# Fitting a nanobody to a helical face of a SiaC family protein

A surface that sets hydrophobic side chains beside charged ones poses an awkward chemical problem: a binder must cover the former without stripping water from the latter and leaving them unpaired. The site here, on a SiaC family regulatory phosphoprotein domain-containing protein from Marinoscillum, was such a surface, with isoleucine, leucine and phenylalanine sharing helices with arginine, glutamate and glutamine.

Target sequence: MNLITNPKHEKDEKLFSIKFVEPHNLLIIKGWSITPELNTYYQATREGIIRHLTINKGLTIYFSYELLHSVTTRFLYNIVQILNQFHVLGKRVKIYWVIDQYNEQLIELGTELKALSHFSFDLSLPSTTLSSLLD

Starting nanobody: QVQLQESGGGLVQAGGSLRLSCKASGITLSSILLTWYRQAPGKERELVALIFGGGGGLTVDSVKGRFTISRDNVQNTVYLEMNNLKPEDTAVYYCNALDYRRDVNYWGQGTQVTVSS

Predicted starting complex, target first:
């Protein structure tokens, strides 16, 4: 299931996208948003992650946030807890926390999430690699 | 108000079977992630099995083939069927429900399982 926001419908908002590529066990979340629907997107994504991992062998998730919102932070802590459970159940889980440019808040949160993770959690710099995967 | 109540524990000989139940009230099972944990004396609580939505359950490797998690949406109850029990399965067993939409965890009070040699 692929969730993509259309940039042309968000004149006054930042681009935010969620792309779930099930055949490749891959989920990509990039950008940021303050849209009222953000929590709904996160609820759907969380359910999708859980459903995917009950059926499939693993999941690799790329997070490439530009700005943090409290809803996003809450979602991320919840996701790490869920992924720890699936890791214990033998699922192959990995997070790439991608930081384009120096951003102390993103580094700090990524470091905190990594410390809570029992699975592979990497802080990665180049969003250029992420763009290549999407293209 | 959400409540979880475990039952079905007890004393059993090695090789025996037990069926644990976790009855939920105040929440519907179809919308939550349900997990069985256990805690042996002097050890940390550990995950045993998990079930979500309409999917099948998952168990950790140490109990695979011996334990089965299932649910009954009509009775709003989750079960843990434990076969070929071993002394190392002795623990207090806890049911946990994660309401992933509200990001809230609920715990039962636990039920004792004791497996004698």
């Amino acid at each position: 299931m692929n969730l993509i926001t259309n940039p042309k419908h968000e004149k006054d908002e930042k681009l935010f996208s969620i792309k779930f590529v099930e055949p490749h066990n891959l989920l990509i979340i990039k950008g940021w948003s303050i849209t009222p629907e953000l929590n709904t997107y996160y609820q759907a994504t969380r359910e999708g992650i859980i459903r995917h991992l009950t059926i499939n062998k693993g999941l690799t998730i790329y997070f490439s946030y530009e700005l943090l919102h409290s809803v996003t932070t809450r979602f991320l802590y919840n996701i790490v807890q869920i992924l720890n459970q699936f890791h214990v159940l033998g699922k192959r889980v990995k997070i790439y926390w991608v930081i384009d440019q120096y951003n102390e808040q993103l580094i700090e949160l990524g470091t905190e999430l990594k410390a809570l993770s029992h699975f592979s959690f990497d802080l990665s710099l180049p969003s250029t690699t992420l763009s290549s995967l999407l293209d | 108000q959400v409540q979880l109540q475990e039952s079905g524990g007890g004393l059993v000989q090695a090789g025996g079977s037990l069926r644990l139940s976790c009855k939920a009230s105040g929440i519907t099972l179809s919308s939550i992630l349900l997990t069985w944990y256990r805690q042996a004396p002097g050890k940390e609580r550990e995950l045993v099995a998990l079930i979500f939505g309409g999917g099948g359950g998952l168990t950790v490797d140490s109990v695979k083939g011996r334990f089965t998690i299932s649910r009954d949406n009509v009775q709003n109850t989750v079960y843990l069927e434990m076969n070929n029990l071993k002394p190392e399965d002795t623990a207090v067993y806890y049911c946990n429900a994660l309401d992933y939409r509200r990001d809230v965890n609920y715990w039962g009070q636990g039920t004792q399982v004791t497996v004698s040699s």

All structures and changes in binding were computational predictions, with nothing measured at the bench. Residues were numbered sequentially along each chain, without an antibody scheme. Each candidate was made from, and compared with, the best design so far, called the working design.

## 1. Thr35Asp

Thr35, in the binder's CDR1, hydrogen-bonded to target Gln85. Aspartate in its place was predicted to be strongly deleterious. No reliable complex emerged, perhaps because a carboxylate costs much more to desolvate than a neutral hydroxyl.

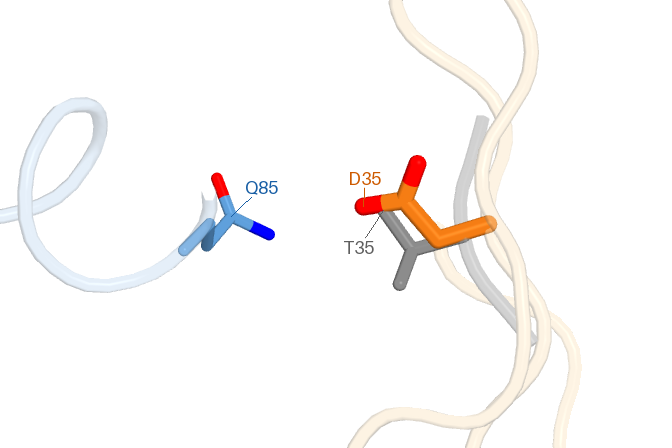
Thr35Asp laid onto the earlier pose beside Gln85, with the old side chain gray, the new one orange and the target blue. The close-ups each come from a single predicted structure, whose polar contacts are dashed; some don't hold up in repeat predictions, and the text doesn't count them.

## 2. Thr59Lys

In CDR2, Thr59 only grazed target Leu89. The prediction for lysine was strongly deleterious, and the nanobody could not be placed with confidence. A long cationic side chain may have suited this hydrophobic neighbor poorly.

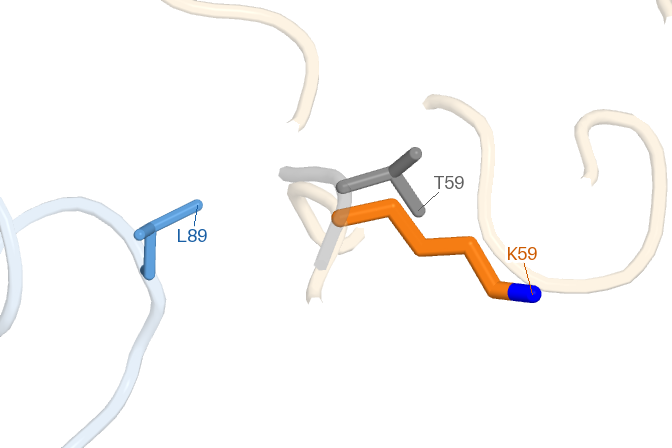
Thr59Lys beside target Leu89.

## 3. Leu58Phe

Leu58 of CDR2 lay against target Phe86, Leu89 and Lys91. Exchanging it for phenylalanine was predicted to be severely deleterious, leaving no dependable binding mode. Since both residues are hydrophobic, the ring's size or shape was the likelier problem.

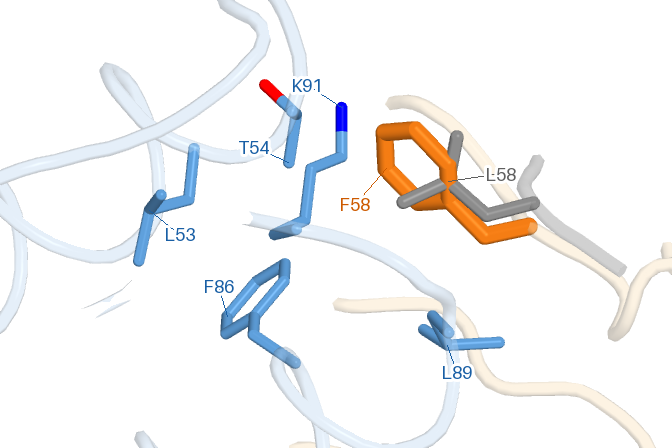
Leu58Phe among target Phe86, Leu89 and Lys91.

## 4. Phe52His + Asp103Glu

Phe52 in CDR2 contacted target Glu47, Ile50 and Arg51, while Asp103 in CDR3 rested on target Asn78. Together, histidine and glutamate were predicted to be beneficial, and this candidate became the working design.

His52 kept only the Ile50 contact, whereas Glu103 formed salt bridges with target Arg46 and Arg74. Its extra methylene plausibly brought the carboxylate within reach of the arginines, although neither substitution was tested alone.

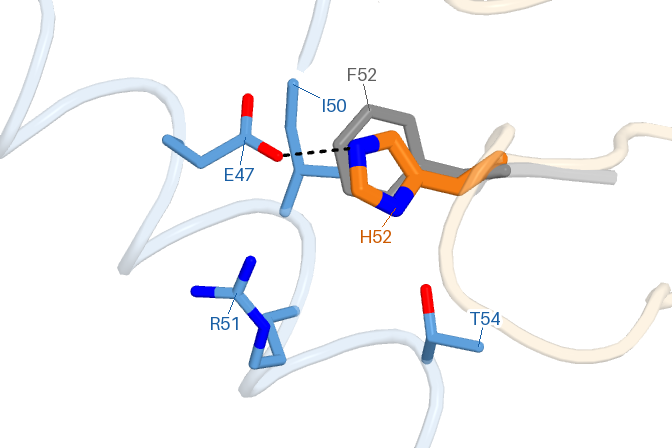
Phe52His with target Glu47, Ile50, Arg51 and Thr54.

## 5. Leu33Pro

Proline replaced CDR1 Leu33, which brushed target Ile50 and Gln85. The predicted effect was strongly deleterious, with no trustworthy pose. Proline lacks an amide hydrogen and restricts the backbone, so it may have distorted the end of CDR1.

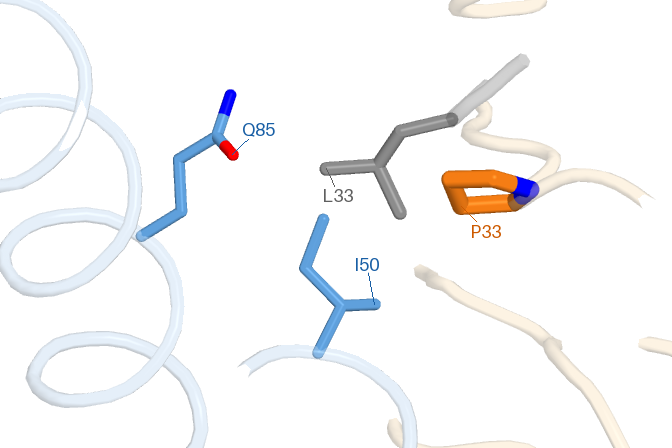
Leu33Pro near target Ile50 and Gln85.

## 6. Leu50Val + Gly56Glu

Both substitutions fell in CDR2, where Leu50 sat against target Phe86 and Leu89 and Gly56 skimmed target Thr54. The pair was predicted to be highly deleterious, and the docking became uncertain. Valine may have fallen short of the hydrophobic patch, or the added charge may have been unwelcome.

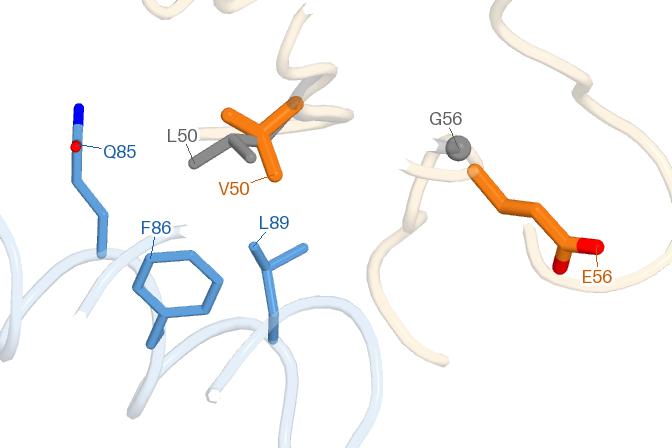
Leu50Val + Gly56Glu with target Gln85, Phe86 and Leu89.

## 7. Arg101Trp

Arg101 in CDR3 made only glancing contact with target Gln43. Tryptophan here was predicted to be deleterious, even though it leaned on Gln43 and made a backbone hydrogen bond to it. Those contacts did not explain the setback.

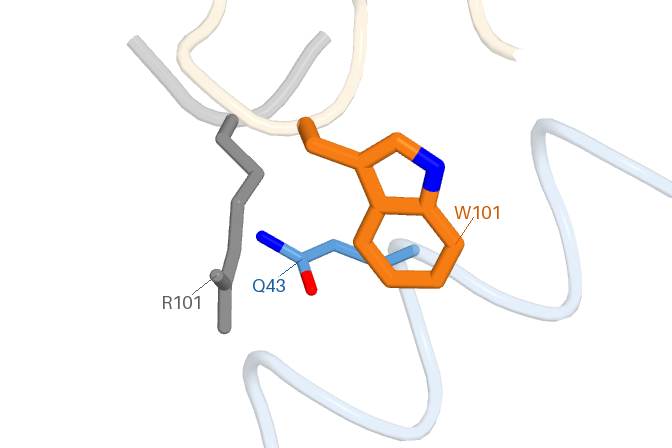
Arg101Trp beside target Gln43.

## 8. Gly56Gln + Leu58Tyr

This candidate enlarged CDR2 at Gly56, beside target Thr54, and at Leu58, on target Phe86, Leu89 and Lys91. It was predicted to be strongly deleterious and gave no convincing complex. The resemblance to Leu58Phe suggested another ill-fitting aromatic ring, though the glutamine could have contributed.

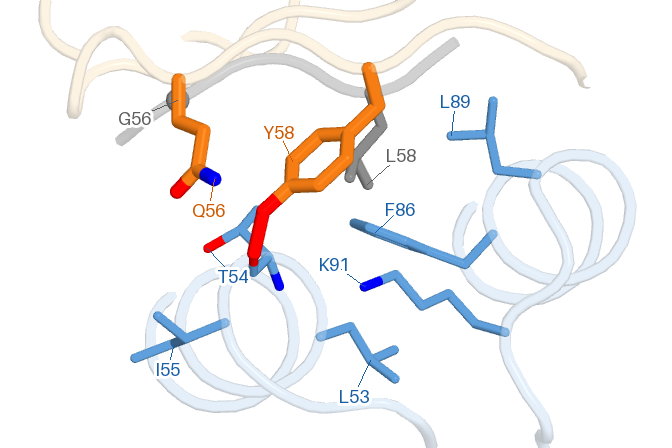
Gly56Gln + Leu58Tyr with target Thr54, Phe86, Leu89 and Lys91.

## 9. Gly56Phe

Binder Gly56, just touching target Thr54, was next changed alone to phenylalanine. The substitution was predicted to be neutral and was not carried forward. The ring also merely grazed Thr54, suggesting that there was room for bulk here but little to gain from it.

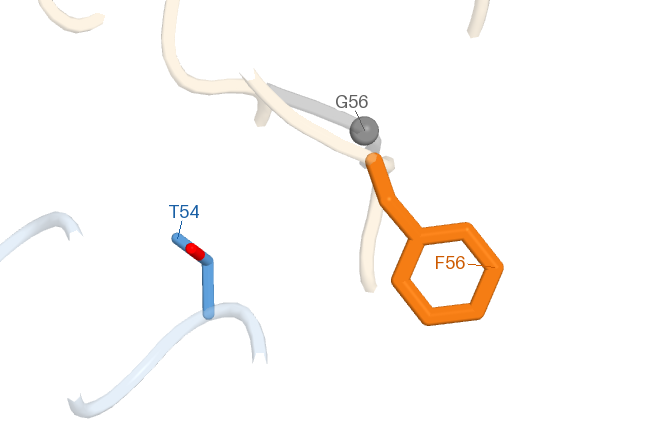
Gly56Phe beside target Thr54.

## 10. Leu50Phe + Tyr100Asn

Binder Leu50 covered target Phe86 and Leu89, and Tyr100 of CDR3 lay across target Arg46 and Ile50. Introducing phenylalanine and asparagine was strongly deleterious in the prediction, which left the nanobody's position unresolved. Crowding at position 50, lost packing at position 100, or both could have been responsible.

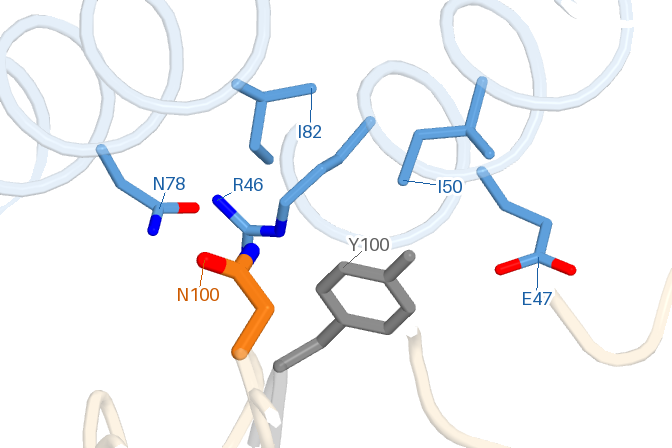
Tyr100Asn laid onto the earlier pose, with target Arg46, Glu47, Ile50, Asn78 and Ile82.

## 11. Leu58Val + Tyr100Ser

Two binder side chains were shortened: Leu58, which met target Phe86, Leu89 and Lys91, and Tyr100, which met target Arg46 and Ile50. The combination was predicted to be deleterious.

Val58 contacted target Thr54 and Leu89 but gave up Phe86 and Lys91. Ser100 stayed against Arg46, with a backbone hydrogen bond, but lost Ile50. Thinner packing at either position was a plausible cause.

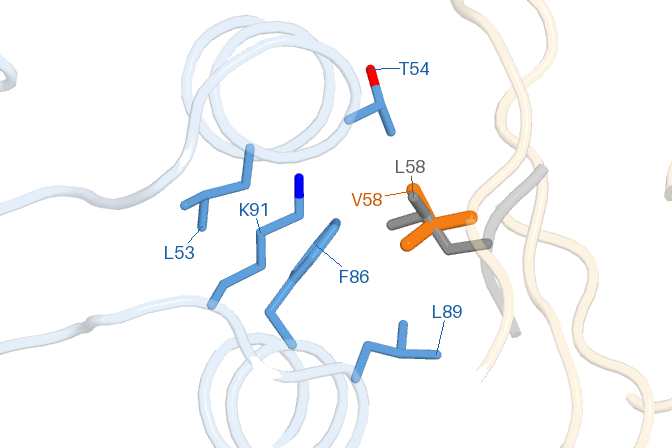
Leu58Val among target Thr54, Phe86, Leu89 and Lys91.

## 12. Tyr100Phe

This substitution removed only the hydroxyl from binder Tyr100, which rested on target Arg46 and Ile50. It was predicted to be severely deleterious, and no credible arrangement remained. A polar tip apparently mattered among these charged neighbors, although the working design showed no hydrogen bond to account for it.

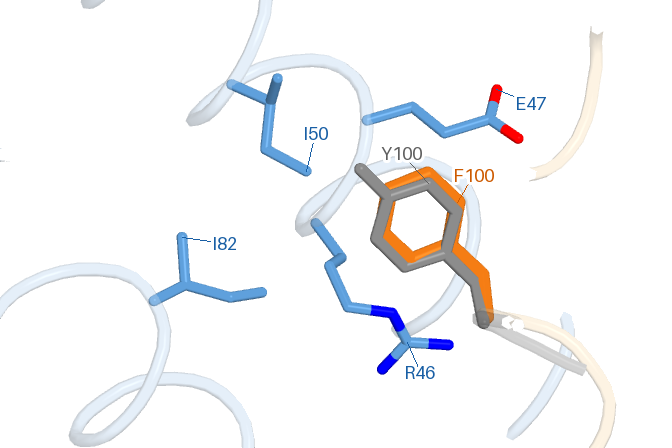
Tyr100Phe with target Arg46, Glu47, Ile50 and Ile82.

## 13. Leu58Gln

Glutamine put an amide where binder Leu58 had met target Phe86, Leu89 and Lys91. The change was predicted to be deleterious.

Gln58 kept Leu89 and hydrogen-bonded to the backbone of target Thr54. Elsewhere, binder Asn105 gained a hydrogen bond to target Gln81, while binder Tyr100 lost its packing against target Arg46. The new polar bonds seemingly did not repay the packing surrendered.

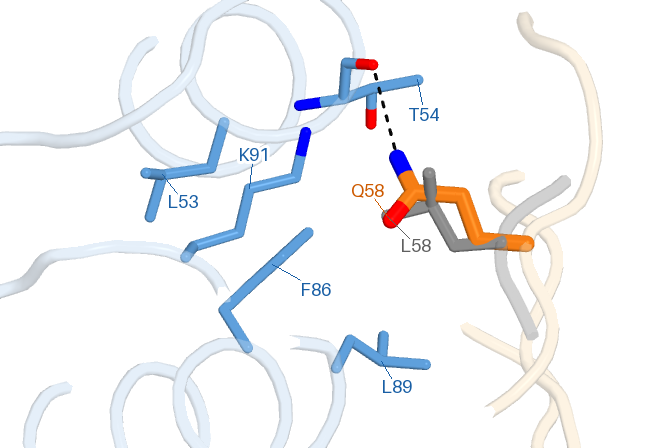
Leu58Gln among target Thr54, Phe86, Leu89 and Lys91.

## 14. Thr59Asn + Arg101Thr

Binder Thr59 and Arg101 lightly touched target Leu89 and Gln43, respectively. Changing them to asparagine and threonine was predicted to be strongly deleterious, with no well-defined complex. Such faint contacts offered little explanation, though both positions had been sensitive in earlier candidates.

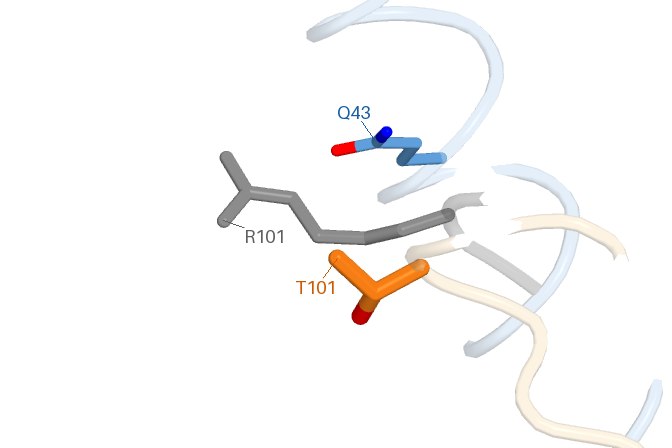
Arg101Thr beside target Gln43.

## 15. Leu50Phe + Tyr100Phe

Phenylalanine replaced both binder Leu50, on target Phe86 and Leu89, and binder Tyr100, on target Arg46 and Ile50. A strongly deleterious effect was predicted, and the pose was unreliable. Tyr100Phe had done as much alone, so this showed only that Leu50Phe did not rescue it.

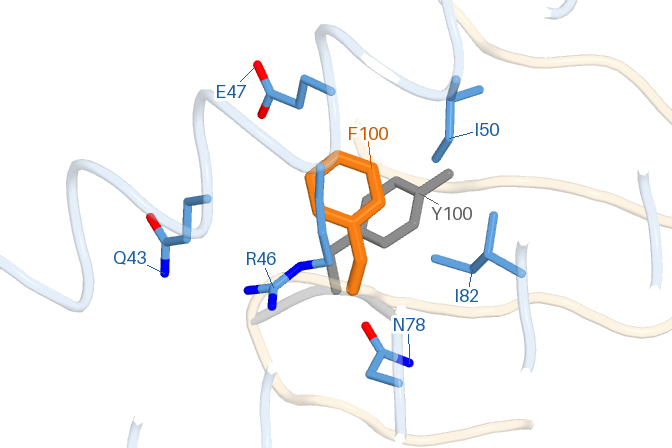
Tyr100Phe with target Gln43, Arg46, Glu47, Ile50, Asn78 and Ile82.

## 16. Leu98Asn

Leu98 in CDR3 made hydrophobic contact with target Ile82. Asparagine was predicted to be strongly beneficial, and it joined His52 and Glu103 in the working design.

Asn98 scarcely reached Ile82, but binder Tyr100 gained a hydrogen bond to target Glu47. The benefit may therefore have been indirect, with the smaller, polar residue letting CDR3 settle more favorably against the helices.

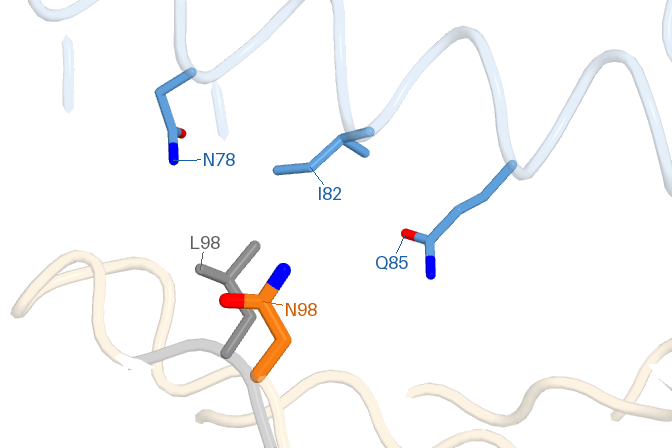
Leu98Asn near target Asn78, Ile82 and Gln85.

## 17. Ser31Asp

Ser31 of CDR1 had no persistent contact with the target. The prediction for aspartate was beneficial, and it was added to the working design. Asp31 lay close to target Glu47, a pairing of like charges that would ordinarily repel, so the contacts left this gain unexplained.

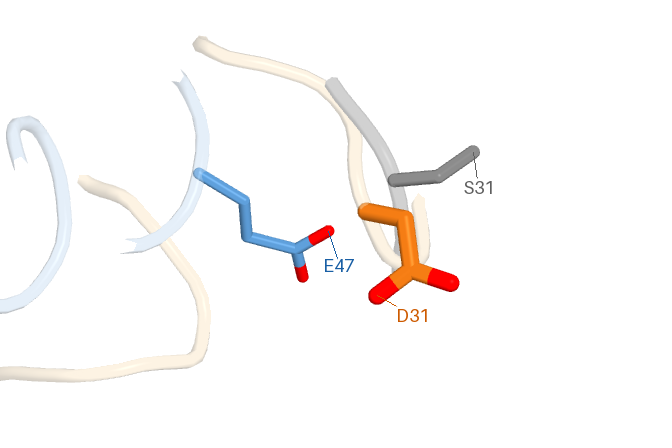
Ser31Asp near target Glu47.

## 18. Gly54His + Thr59Leu

In CDR2, Gly54 skimmed target Arg51, Thr54 and Ile55, and Thr59 brushed target Leu89. Histidine and leucine together were predicted to be deleterious.

His54 just reached target Glu47, and Leu59 engaged Leu89 no more than threonine had. Binder Asp31 was no longer near Glu47, and framework Leu47 lost contact with target Val88. These distant changes suggested a small shift of the nanobody, attributable to either substitution or both.

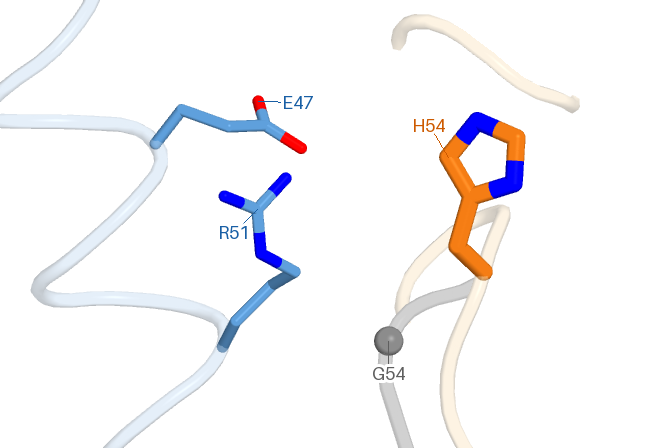
Gly54His with target Glu47 and Arg51.

## The final design

The best design was candidate 17, carrying Ser31Asp + Phe52His + Leu98Asn + Asp103Glu. Relative to the start, the set was predicted to be strongly beneficial, and its interface was modelled with confidence.

Final sequence: QVQLQESGGGLVQAGGSLRLSCKASGITLSDILLTWYRQAPGKERELVALIHGGGGGLTVDSVKGRFTISRDNVQNTVYLEMNNLKPEDTAVYYCNANDYRREVNYWGQGTQVTVSS

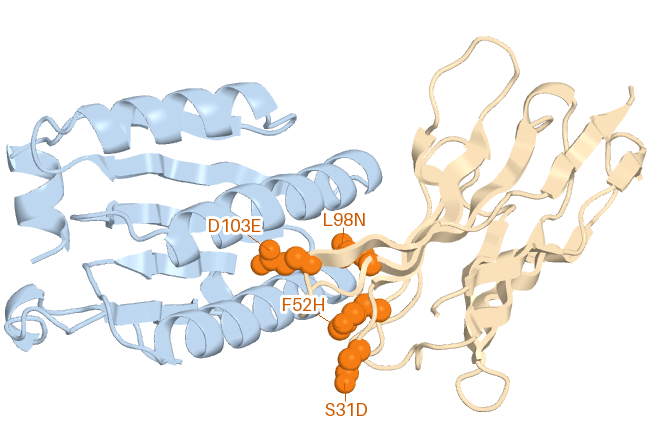
The final complex, with the target pale blue, the binder pale orange and the substituted side chains as orange spheres.

## What this target wanted from a binder

Over target Phe86, Val88 and Leu89, the predictions favored keeping binder Leu47, Leu50 and Leu58. The evidence was firmest at position 58, where both an aromatic and a polar replacement fared worse on their own. Position 50 was only changed in pairs, and position 47 never. Nearby, binder Tyr37 hydrogen-bonded to target Gln85, while binder Leu33 and His52 covered target Ile82 and Ile50, respectively.

On the charged side, the predictions favored a polar CDR3. Binder Glu103 reached target Arg46 and Arg74, and binder Arg101 ended up contacting target Gln43 and forming a salt bridge with target Glu47. Position 100 preferred tyrosine, hydroxyl included, across target Arg46, Glu47 and Ile50. Asparagine was much preferred to leucine at position 98, and in CDR1 aspartate was preferred to serine at position 31, for unclear reasons.

The substitutions to avoid, on these predictions, included aspartate at binder position 35, proline at 33, lysine at 59, phenylalanine at 58 or 100, and tryptophan at 101. New contacts alone were a poor guide: the favored design kept its aliphatic packing on the hydrophobic patch and offered polar partners to the charges beside it.